# Binder variants against an XRE family antidote protein

The target was the plasmid maintenance system antidote protein, XRE family, from Alphaproteobacteria.

Target sequence: MRIGVRLKDPAHPGRFVKSEVIDAYGLSVTDAAKALGVTRPALSALLNNRSHLSPEMALRIEKAFGLPLDRLMQMQTSFDIAEVRKRENEINVAPFRPKTARAQRGGMHGNNDQT

Starting minibinder sequence: SYLEEILIRIESLAVRLFRLEAGGPSEEDAKVIKRLKDALDKLMDSLDKAEAMTDPAEILREGEKMEAVIDEVDKEIIALEQ

Computed backbone of the complex, before any changes:
């Protein structure tokens, strides 16, 4: 695994849930919604990538189907990062230019005072 | 399509209602939320029925009934969000 390389087009968590819950178990959306204790259209919105995966929904999926909540939320975060990166050139913020230098961490090498 | 647009409206309401339920509503609001959840599931049954229809006039009549219920649920969800 490369450190620092971001996934370019991470899957929406809804696609992962569809694959690992609906398709893998051969469930209908109706049966999956019943197992999760949610309405069918709330689950449909997630599975069709029309809603964000919330922490409560992720916990329900973990409890019912064993998909780890932390992993599901990481997928949502990775997807969100990728989406905002596509719009990077629309977000115009200049680097902050401080009036004073950032305080240095002391002590790794002896300092030479140049005065 | 028309029926897919209705589906998207039902889904939007359901997501809003899920957020309200997850937010720890009062006992009074929780009763309203439960009734609205049941209404949204019944709307999905109606949508399934409409998708099985072949007569465009019947599809429109069922769609108009669903739209009326969608509007009523939307009003109640807006009131809960206040």
């Amino acid at each position: 695994m490369r450190i620092g390389v971001r996934l370019k087009d991470p899957a929406h968590p809804g696609r992962f849930v569809k694959s690992e819950v609906i398709d893998a178990y051969g469930l209908s959306v109706t049966d999956a919604a019943k197992a999760l204790g949610v309405t069918r259209p709330a689950l449909s919105a997630l599975l069709n990538n029309r809603s964000h995966l919330s922490p409560e929904m992720a916990l329900r999926i973990e409890k019912a189907f064993g998909l780890p909540l932390d992993r599901l939320m990481q997928m949502q975060t990775s997807f969100d990062i990728a989406e905002v990166r596509k719009r990077e050139n629309e977000i115009n913020v200049a680097p902050f230019r401080p009036k004073t230098a950032r305080a240095q961490r002391g002590g790794m090498h002896g300092n030479n005072d140049q005065t | 399509s028309y029926l897919e647009e209705i589906l998207i409206r039902i889904e939007s309401l359901a997501v809003r209602l899920f957020r309200l339920e997850a937010g720890g509503p009062s006992e009074e609001d929780a009763k309203v939320i439960k009734r609205l959840k049941d209404a949204l599931d019944k709307l999905m049954d109606s949508l399934d029925k409409a998708e099985a229809m072949t007569d465009p006039a019947e599809i429109l009549r069922e769609g108009e009934k669903m739209e009326a219920v969608i509007d009523e649920v939307d009003k109640e969800i807006i009131a809960l969000e206040q």

Every structure and outcome described here was computed, and none was measured.

## 1. Ile8 to Tyr, Glu11 to Phe

Changing Ile8 to Tyr and Glu11 to Phe, both in the binder's first helix, was predicted to weaken binding greatly. In the starting design, Ile8 lay against target Arg50, while Glu11 formed a salt bridge with that arginine, hydrogen-bonded to target Ser44 and touched target Pro41 and Ala45. The variant had no reliable placement on the target. Phenylalanine can supply neither of glutamate's polar interactions, which may explain the loss, although Tyr8 could have contributed. The starting design remained the parent sequence.

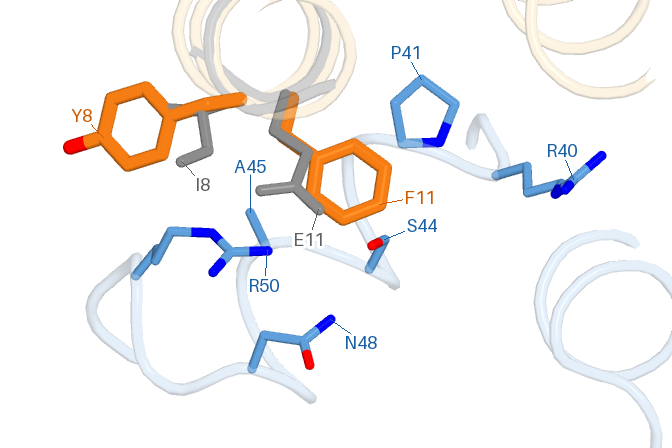
Ile8 to Tyr and Glu11 to Phe are overlaid on the earlier pose near target Ser44 and Arg50, with old side chains gray, new ones orange and target residues blue. In every panel, a dashed line is a polar contact in that particular model; the description keeps to bonds found in a majority of the models.

## 2. Ile10 to Tyr, Glu11 to Asn, Lys37 to Thr

This variant combined Ile10 to Tyr, Glu11 to Asn and Lys37 to Thr, and was predicted to diminish binding sharply. Ile10 had rested on target Pro41, and Lys37, in the binder's second helix, on target Thr39. No dependable complex emerged. Asparagine is shorter than glutamate and uncharged, so it could not preserve the salt bridge to target Arg50, but its share of the loss was unknown.

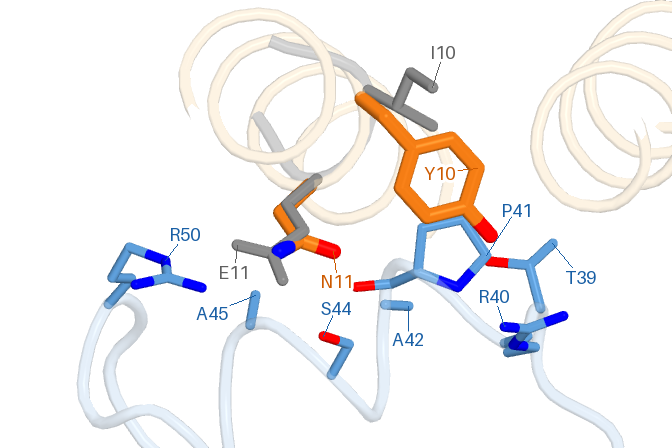
Ile10 to Tyr and Glu11 to Asn are placed on the earlier pose beside target Pro41, Ser44 and Arg50.

## 3. Ala14 to Gly, Asp71 to Glu

Together, Ala14 to Gly and Asp71 to Glu were predicted to strengthen binding. Ala14, in the first helix, had packed against target Pro41 and Ala42, whereas glycine only grazed these and target Thr39. Binder Glu11 gained a hydrogen bond to target Asn48, and binder Asp41 gained a backbone hydrogen bond and a salt bridge with target Arg40.

Removing the methyl group may have let the binder settle closer to the target helix. Position 71, in the third helix, made no lasting contact before or after, though neither change was tested alone. Both entered the parent sequence.

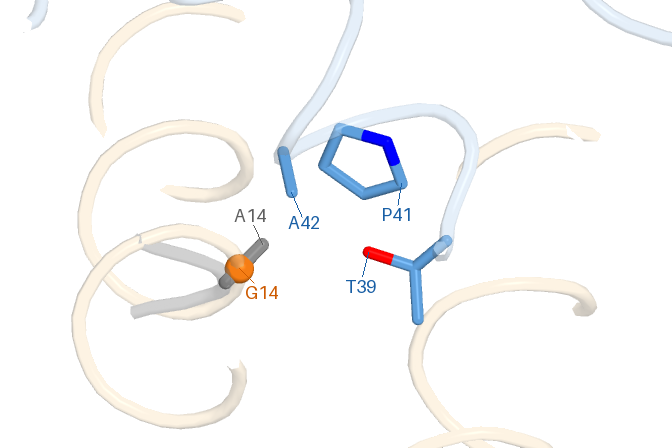
Ala14 to Gly is shown with target Thr39, Pro41 and Ala42.

## 4. Glu11 to Val, Phe18 to Asn, Asp45 to Tyr

With Glu11 to Val, Phe18 to Asn and Asp45 to Tyr, binding was predicted to weaken severely. In the parent sequence, Phe18 reached from the first helix to target Val38, Glu56 and Met57, and Asp45 in the second helix paired with target Arg40. The variant could not be positioned with any certainty. It had given up an aromatic packing surface and acidic partners for target Arg40 and Arg50, any of which could have mattered.

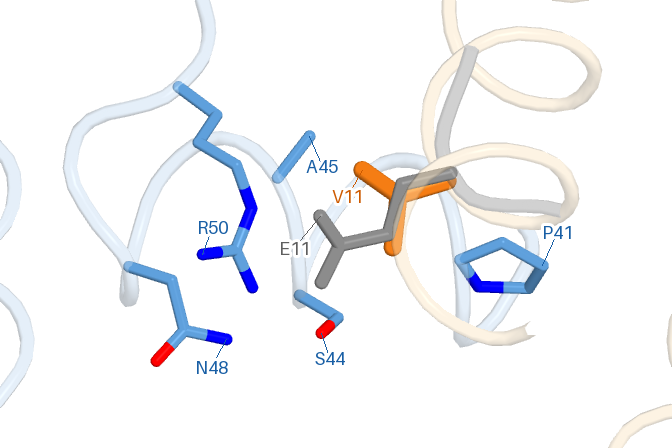
Glu11 to Val is superimposed on the earlier pose near target Ser44, Asn48 and Arg50.

## 5. Gly14 to Tyr, Asp41 to Glu

The pair Gly14 to Tyr and Asp41 to Glu was predicted to diminish binding greatly. Gly14 had sat just off target Thr39, Pro41 and Ala42, while Asp41 engaged target Arg40 from the second helix. No clear binding arrangement was found. A tyrosine ring probably needed more room than this close approach allowed, although the longer acid at position 41 was not ruled out.

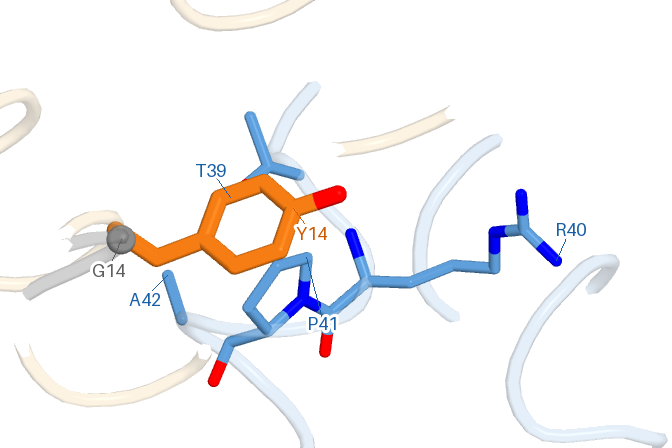
Gly14 to Tyr is laid onto the earlier pose beside target Thr39, Pro41 and Ala42.

## 6. Glu4 to Ser, Glu11 to Asp, Phe18 to Ile

Three first-helix changes, Glu4 to Ser, Glu11 to Asp and Phe18 to Ile, were predicted to weaken binding substantially. The binder adopted a different pose. Glu4 had brushed target Arg50, but Ser4 lay on target Pro10. Asp11 met target Met1, Phe16 and Met75 and formed a salt bridge with target Arg71, while Ile18 skimmed target Pro68. Keeping a negative charge at position 11 was thus not enough to hold the original site in this combination, perhaps because glutamate's reach or the Phe18 ring was needed.

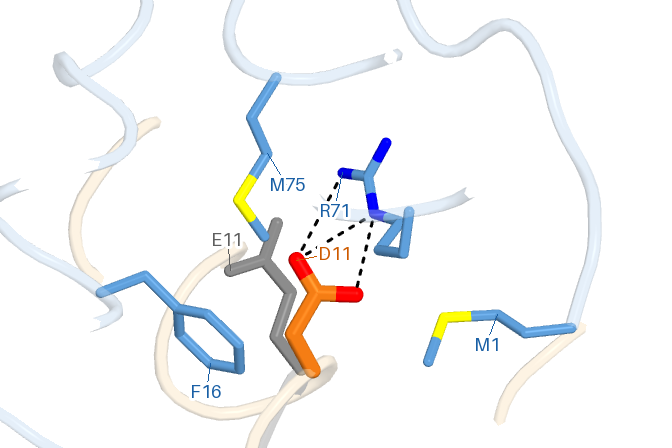
Glu11 to Asp is shown near target Met1, Phe16, Arg71 and Met75, with the old binder laid onto the new pose.

## 7. Glu11 to Leu, Asp41 to Trp

Changing Glu11 to Leu and Asp41 to Trp was predicted to diminish binding. Again the binder moved, with Leu11 settling against target Phe16 and Pro68 and Trp41 finding no consistent partner. The acids they replaced had paired with target Arg50 and Arg40, respectively, so hydrophobic side chains were probably a poor match for the charged original site.

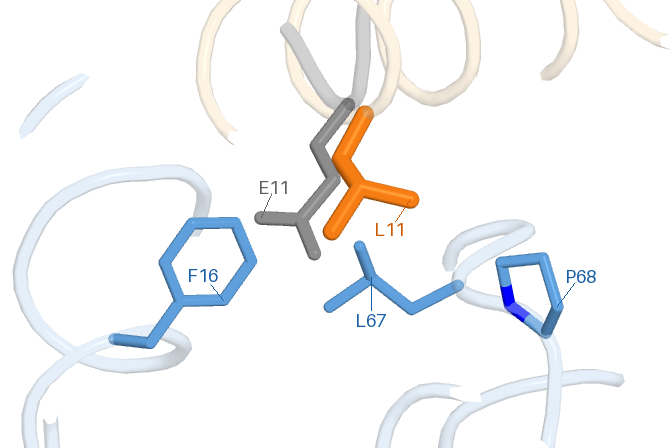
Glu11 to Leu appears beside target Phe16, Leu67 and Pro68, with the old binder superimposed on the new pose.

## 8. Leu7 to Val

On its own, Leu7 to Val was predicted to weaken binding. Leu7, in the first helix, had only a glancing contact with target Ser44, and the shorter valine kept none. Binder Glu11 also lost its hydrogen bond to target Asn48, and binder Asp41 lost its backbone hydrogen bond and salt bridge with target Arg40. Valine branches near the backbone and suits helices less well than leucine, so it may have disturbed how the whole binder sat.

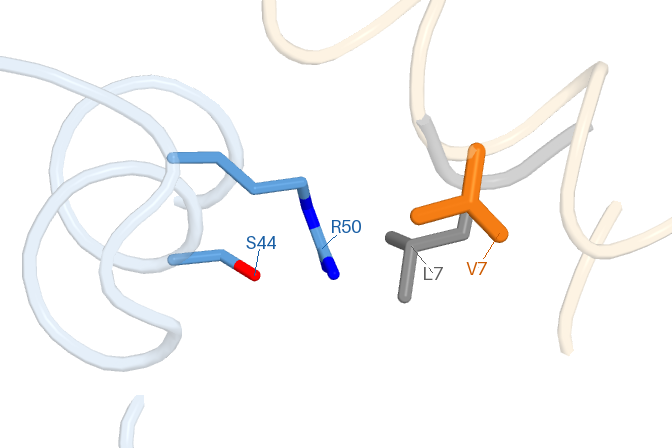
Leu7 to Val is shown with target Ser44 and Arg50.

## 9. Asp41 to Glu, Asp45 to Ser

Asp41 to Glu with Asp45 to Ser was predicted to leave binding about the same. Both positions gave up their salt bridges with target Arg40. Glu41 instead lay against target Thr39 and hydrogen-bonded to the backbone of target Arg40, while Ser45 had no persistent contact. Either the new contacts offset the losses or those salt bridges contributed little. The tolerance of Glu41 here also pointed to Tyr14 as the likelier problem in variant 5. The parent sequence was kept.

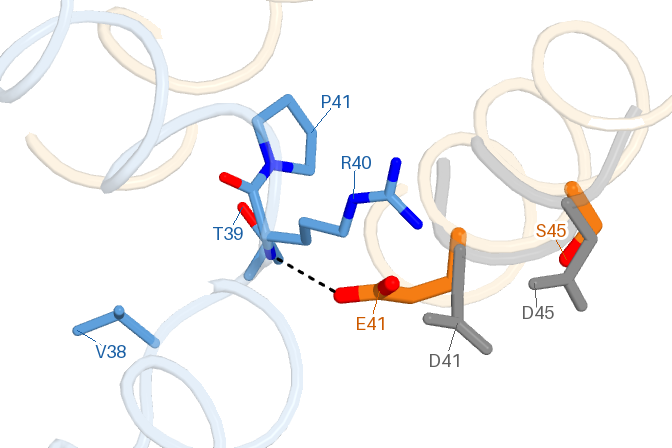
Asp41 to Glu and Asp45 to Ser are shown near target Thr39, Arg40 and Pro41.

## 10. Ile10 to Val, Lys37 to Ala, Asp48 to Lys

The combination of Ile10 to Val, Lys37 to Ala and Asp48 to Lys was predicted to diminish binding severely. No trustworthy pose resulted. The first two changes shortened side chains that had covered target Pro41 and Thr39. The third placed a positive charge where the second helix had formed a salt bridge with target Arg40. Repulsion and reduced packing were both plausible causes.

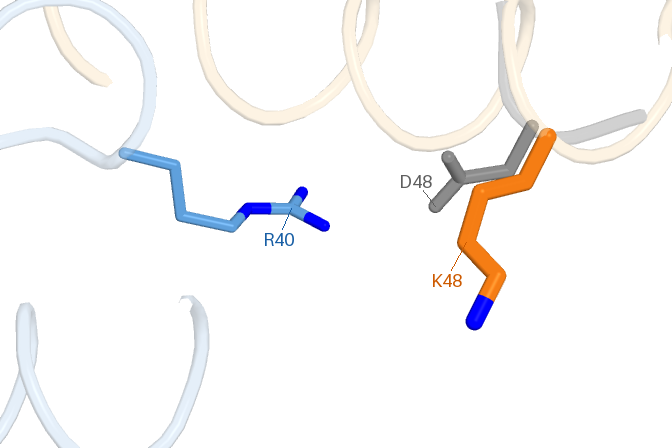
Asp48 to Lys is overlaid on the earlier pose next to target Arg40.

## 11. Glu11 to Asn, Gly14 to Leu, Leu40 to Met

A variant carrying Glu11 to Asn, Gly14 to Leu and Leu40 to Met was predicted to weaken binding greatly. Binder Leu40, in the second helix, had leaned on target Pro41, and the variant's placement was too uncertain to show whether methionine could do so. The other changes were less conservative, removing the charge facing target Arg50 and adding bulk opposite target Pro41 and Ala42, and so seemed the likelier causes.

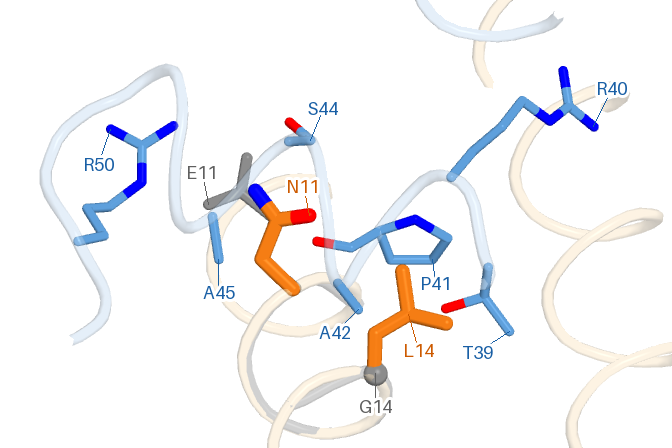
Glu11 to Asn and Gly14 to Leu are placed on the earlier pose near target Pro41, Ala42, Ser44 and Arg50.

## 12. Val15 to Ile, Met44 to Gly

After the changes Val15 to Ile and Met44 to Gly, binding was predicted to diminish sharply. Val15 had touched target Ser51 from the first helix, and Met44 had stretched across target Arg40 and Pro41 from the second. The variant lacked a well-defined pose. Glycine removed methionine's packing surface and may have loosened the helix, although crowding from the larger Ile15 was also possible.

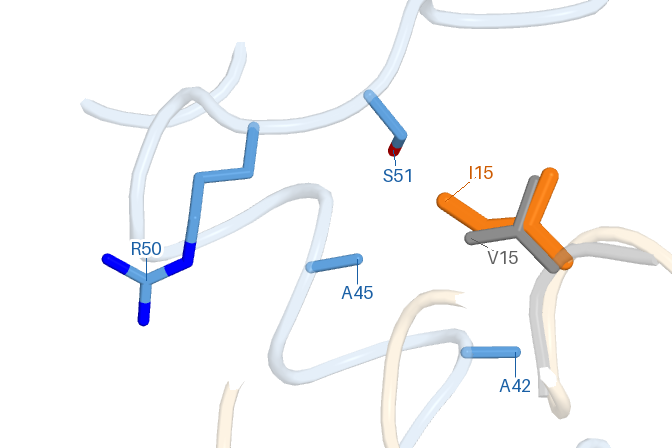
Val15 to Ile is superimposed on the earlier pose beside target Ala45, Arg50 and Ser51.

## 13. Gly14 to Trp, Phe18 to Ile, Asp48 to Glu

Gly14 to Trp, Phe18 to Ile and Asp48 to Glu were jointly predicted to weaken binding by a wide margin. No convincing complex was obtained. Tryptophan probably could not fit opposite target Pro41 and Ala42, consistent with the tyrosine and leucine variants at position 14. Isoleucine also lacked the broad ring that had met target Val38 and Met57, whereas Glu48 at least kept a charge suited to target Arg40.

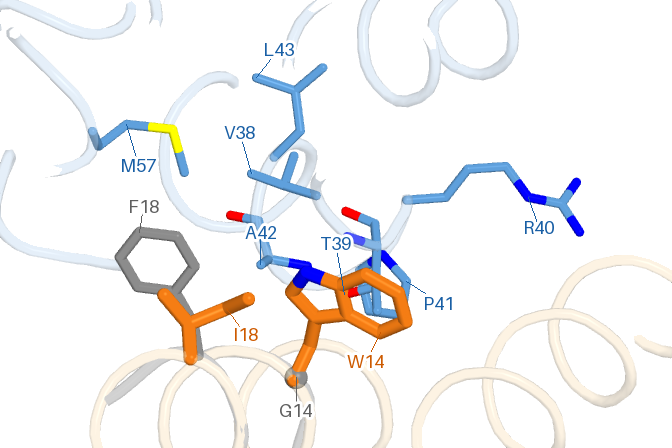
Gly14 to Trp and Phe18 to Ile are laid onto the earlier pose near target Val38, Pro41, Ala42 and Met57.

## 14. Asp41 to Asn

The single change Asp41 to Asn was predicted to boost binding greatly. Aspartate had made a salt bridge and a backbone hydrogen bond with target Arg40. Asparagine hydrogen-bonded to that residue's backbone and packed against target Thr39, while binder Glu11 lost its contact with target Pro41.

A neutral amide is cheaper to bury than a carboxylate and can both donate and accept hydrogen bonds, which may have suited a position so near the target backbone. Contacts alone did not explain the size of the gain, since Glu41 had made similar ones in variant 9. Asn41 was carried into the parent sequence.

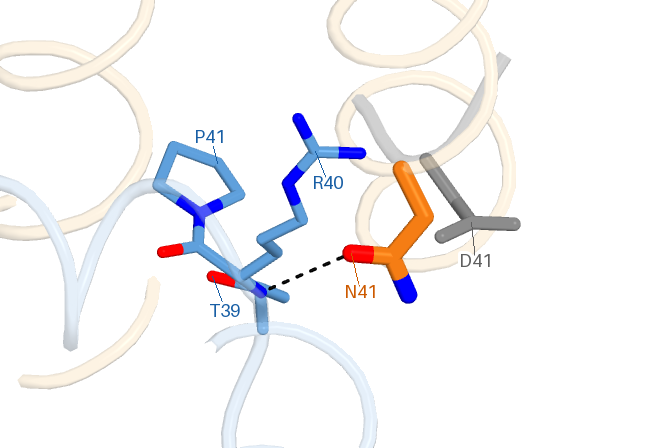
Asp41 to Asn is shown with target Thr39, Arg40 and Pro41.

## 15. Leu7 to Val, Ile8 to Met, Lys37 to Tyr

Combining Leu7 to Val, Ile8 to Met and Lys37 to Tyr was predicted to diminish binding substantially. In the new parent sequence, Leu7 lightly touched target Ser44, Asn48 and Arg50, Ile8 rested on target Arg50, and Lys37 lay along target Thr39. The variant's position remained unresolved. Val7 had already been unfavorable alone, and a rigid ring in place of the flexible Lys37 may have added to the cost.

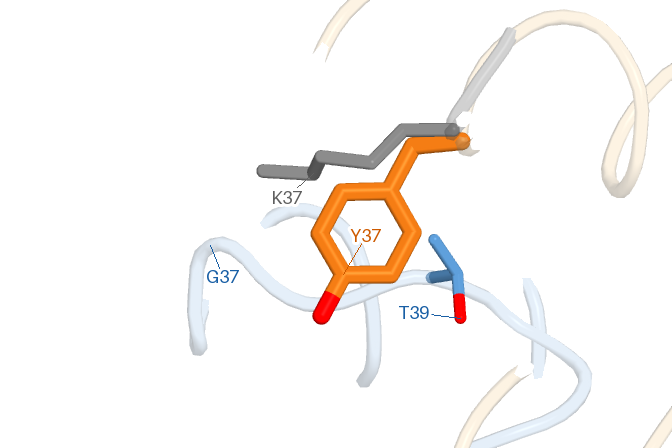
Lys37 to Tyr is overlaid on the earlier pose beside target Gly37 and Thr39.

## 16. Glu11 to Trp

Glu11 to Trp alone was predicted to weaken binding severely. Glutamate had hydrogen-bonded to target Ser44 and Asn48, touched target Ala45 and paired with target Arg50. With tryptophan, the binder had no reliable pose. This variant isolated position 11, and the large uncharged ring probably both broke the polar network and crowded the site. Every earlier replacement here had also belonged to a variant with weaker predicted binding.

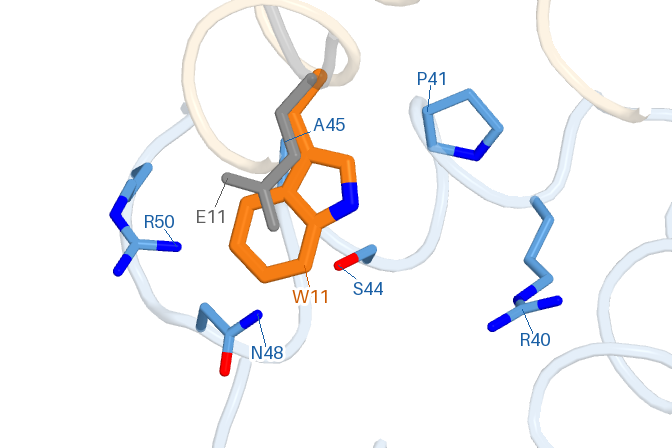
Glu11 to Trp is placed on the earlier pose among target Ser44, Ala45, Asn48 and Arg50.

## 17. Asn41 to Thr

Changing Asn41 to Thr was predicted to diminish binding greatly. Threonine kept neither the packing against target Thr39 nor the hydrogen bond to the backbone of target Arg40. Binder Glu11 and Leu40 picked up contacts with target Pro41, but these did not compensate. A neutral polar side chain was evidently insufficient, and asparagine's longer reach and amide geometry probably mattered.

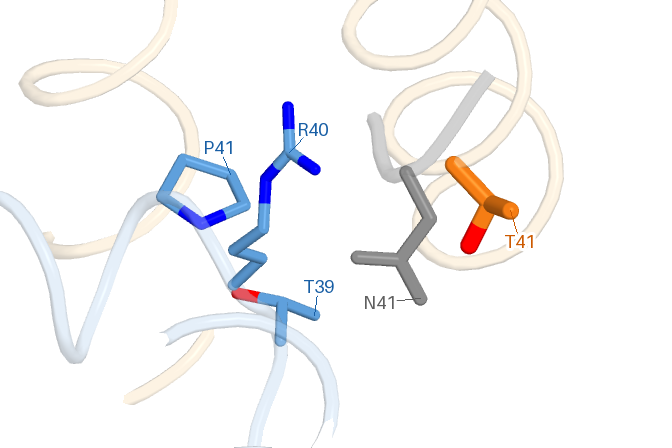
Asn41 to Thr appears with target Thr39, Arg40 and Pro41.

## 18. Ala22 to Glu, Glu64 to Lys, Ile78 to Thr

Ala22 to Glu, Glu64 to Lys and Ile78 to Thr were together predicted to boost binding. Ala22, at the end of the first helix, had touched target Glu56. Glutamate kept that contact and added a hydrogen bond to target Ser54, which may have outweighed the cost of bringing two negative charges close. Positions 64 and 78, in the third helix, had no sustained target contact before or after, but indirect effects could not be excluded. All three changes were kept.

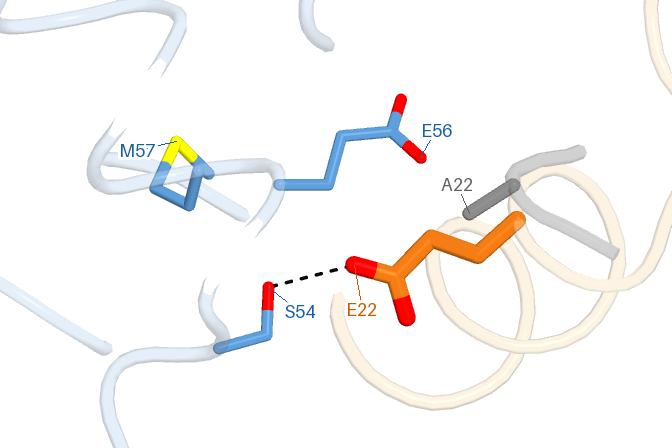
Ala22 to Glu is shown with target Ser54, Glu56 and Met57.

## Final design and what the predictions favored

Variant 18 was the best overall. Its accumulated changes were Ala14 to Gly, Ala22 to Glu, Asp41 to Asn, Glu64 to Lys, Asp71 to Glu and Ile78 to Thr, which together were predicted to strengthen binding greatly over the starting design.

Final sequence: SYLEEILIRIESLGVRLFRLEEGGPSEEDAKVIKRLKDALNKLMDSLDKAEAMTDPAEILREGKKMEAVIEEVDKEITALEQ

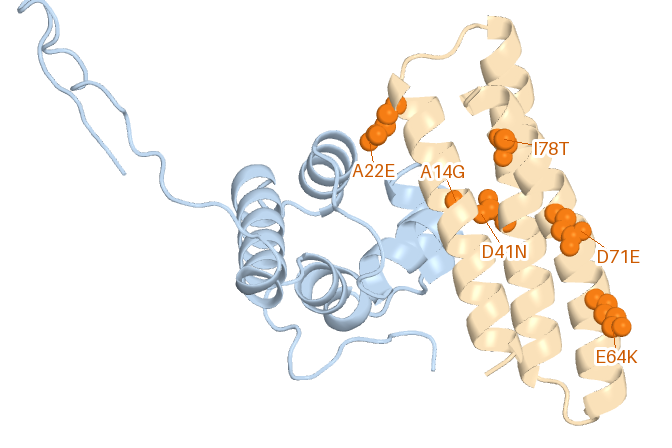
The final complex is shown with the target pale blue, the binder pale orange and side chains that differ from the start as orange spheres.

The predictions favored a binder whose first two helices fitted closely around target Thr39 to Ala45. The clearest preferences were for glutamate at binder position 11, joining target Ser44, Asn48 and Arg50, and asparagine at position 41, meeting target Thr39 and the backbone of target Arg40. Leucine was preferred to valine at position 7.

Evidence from combined changes was less direct. It favored glycine at position 14, an aromatic ring at 18 against target Val38 and Met57, and a hydrogen-bonding glutamate at 22 near target Ser54. It also supported keeping binder Ile10 and Met44 around target Pro41, Ile8 and Val15 against target Arg50 and Ser51, Lys37 along target Thr39, and an acid at 48 facing target Arg40.

The predictions argued against replacing Glu11, adding bulk at 14, putting threonine at 41, trimming the packing side chains or placing a positive charge at 48. They did not reward every salt bridge, and at position 41 a well-fitting neutral amide did far better than the acid.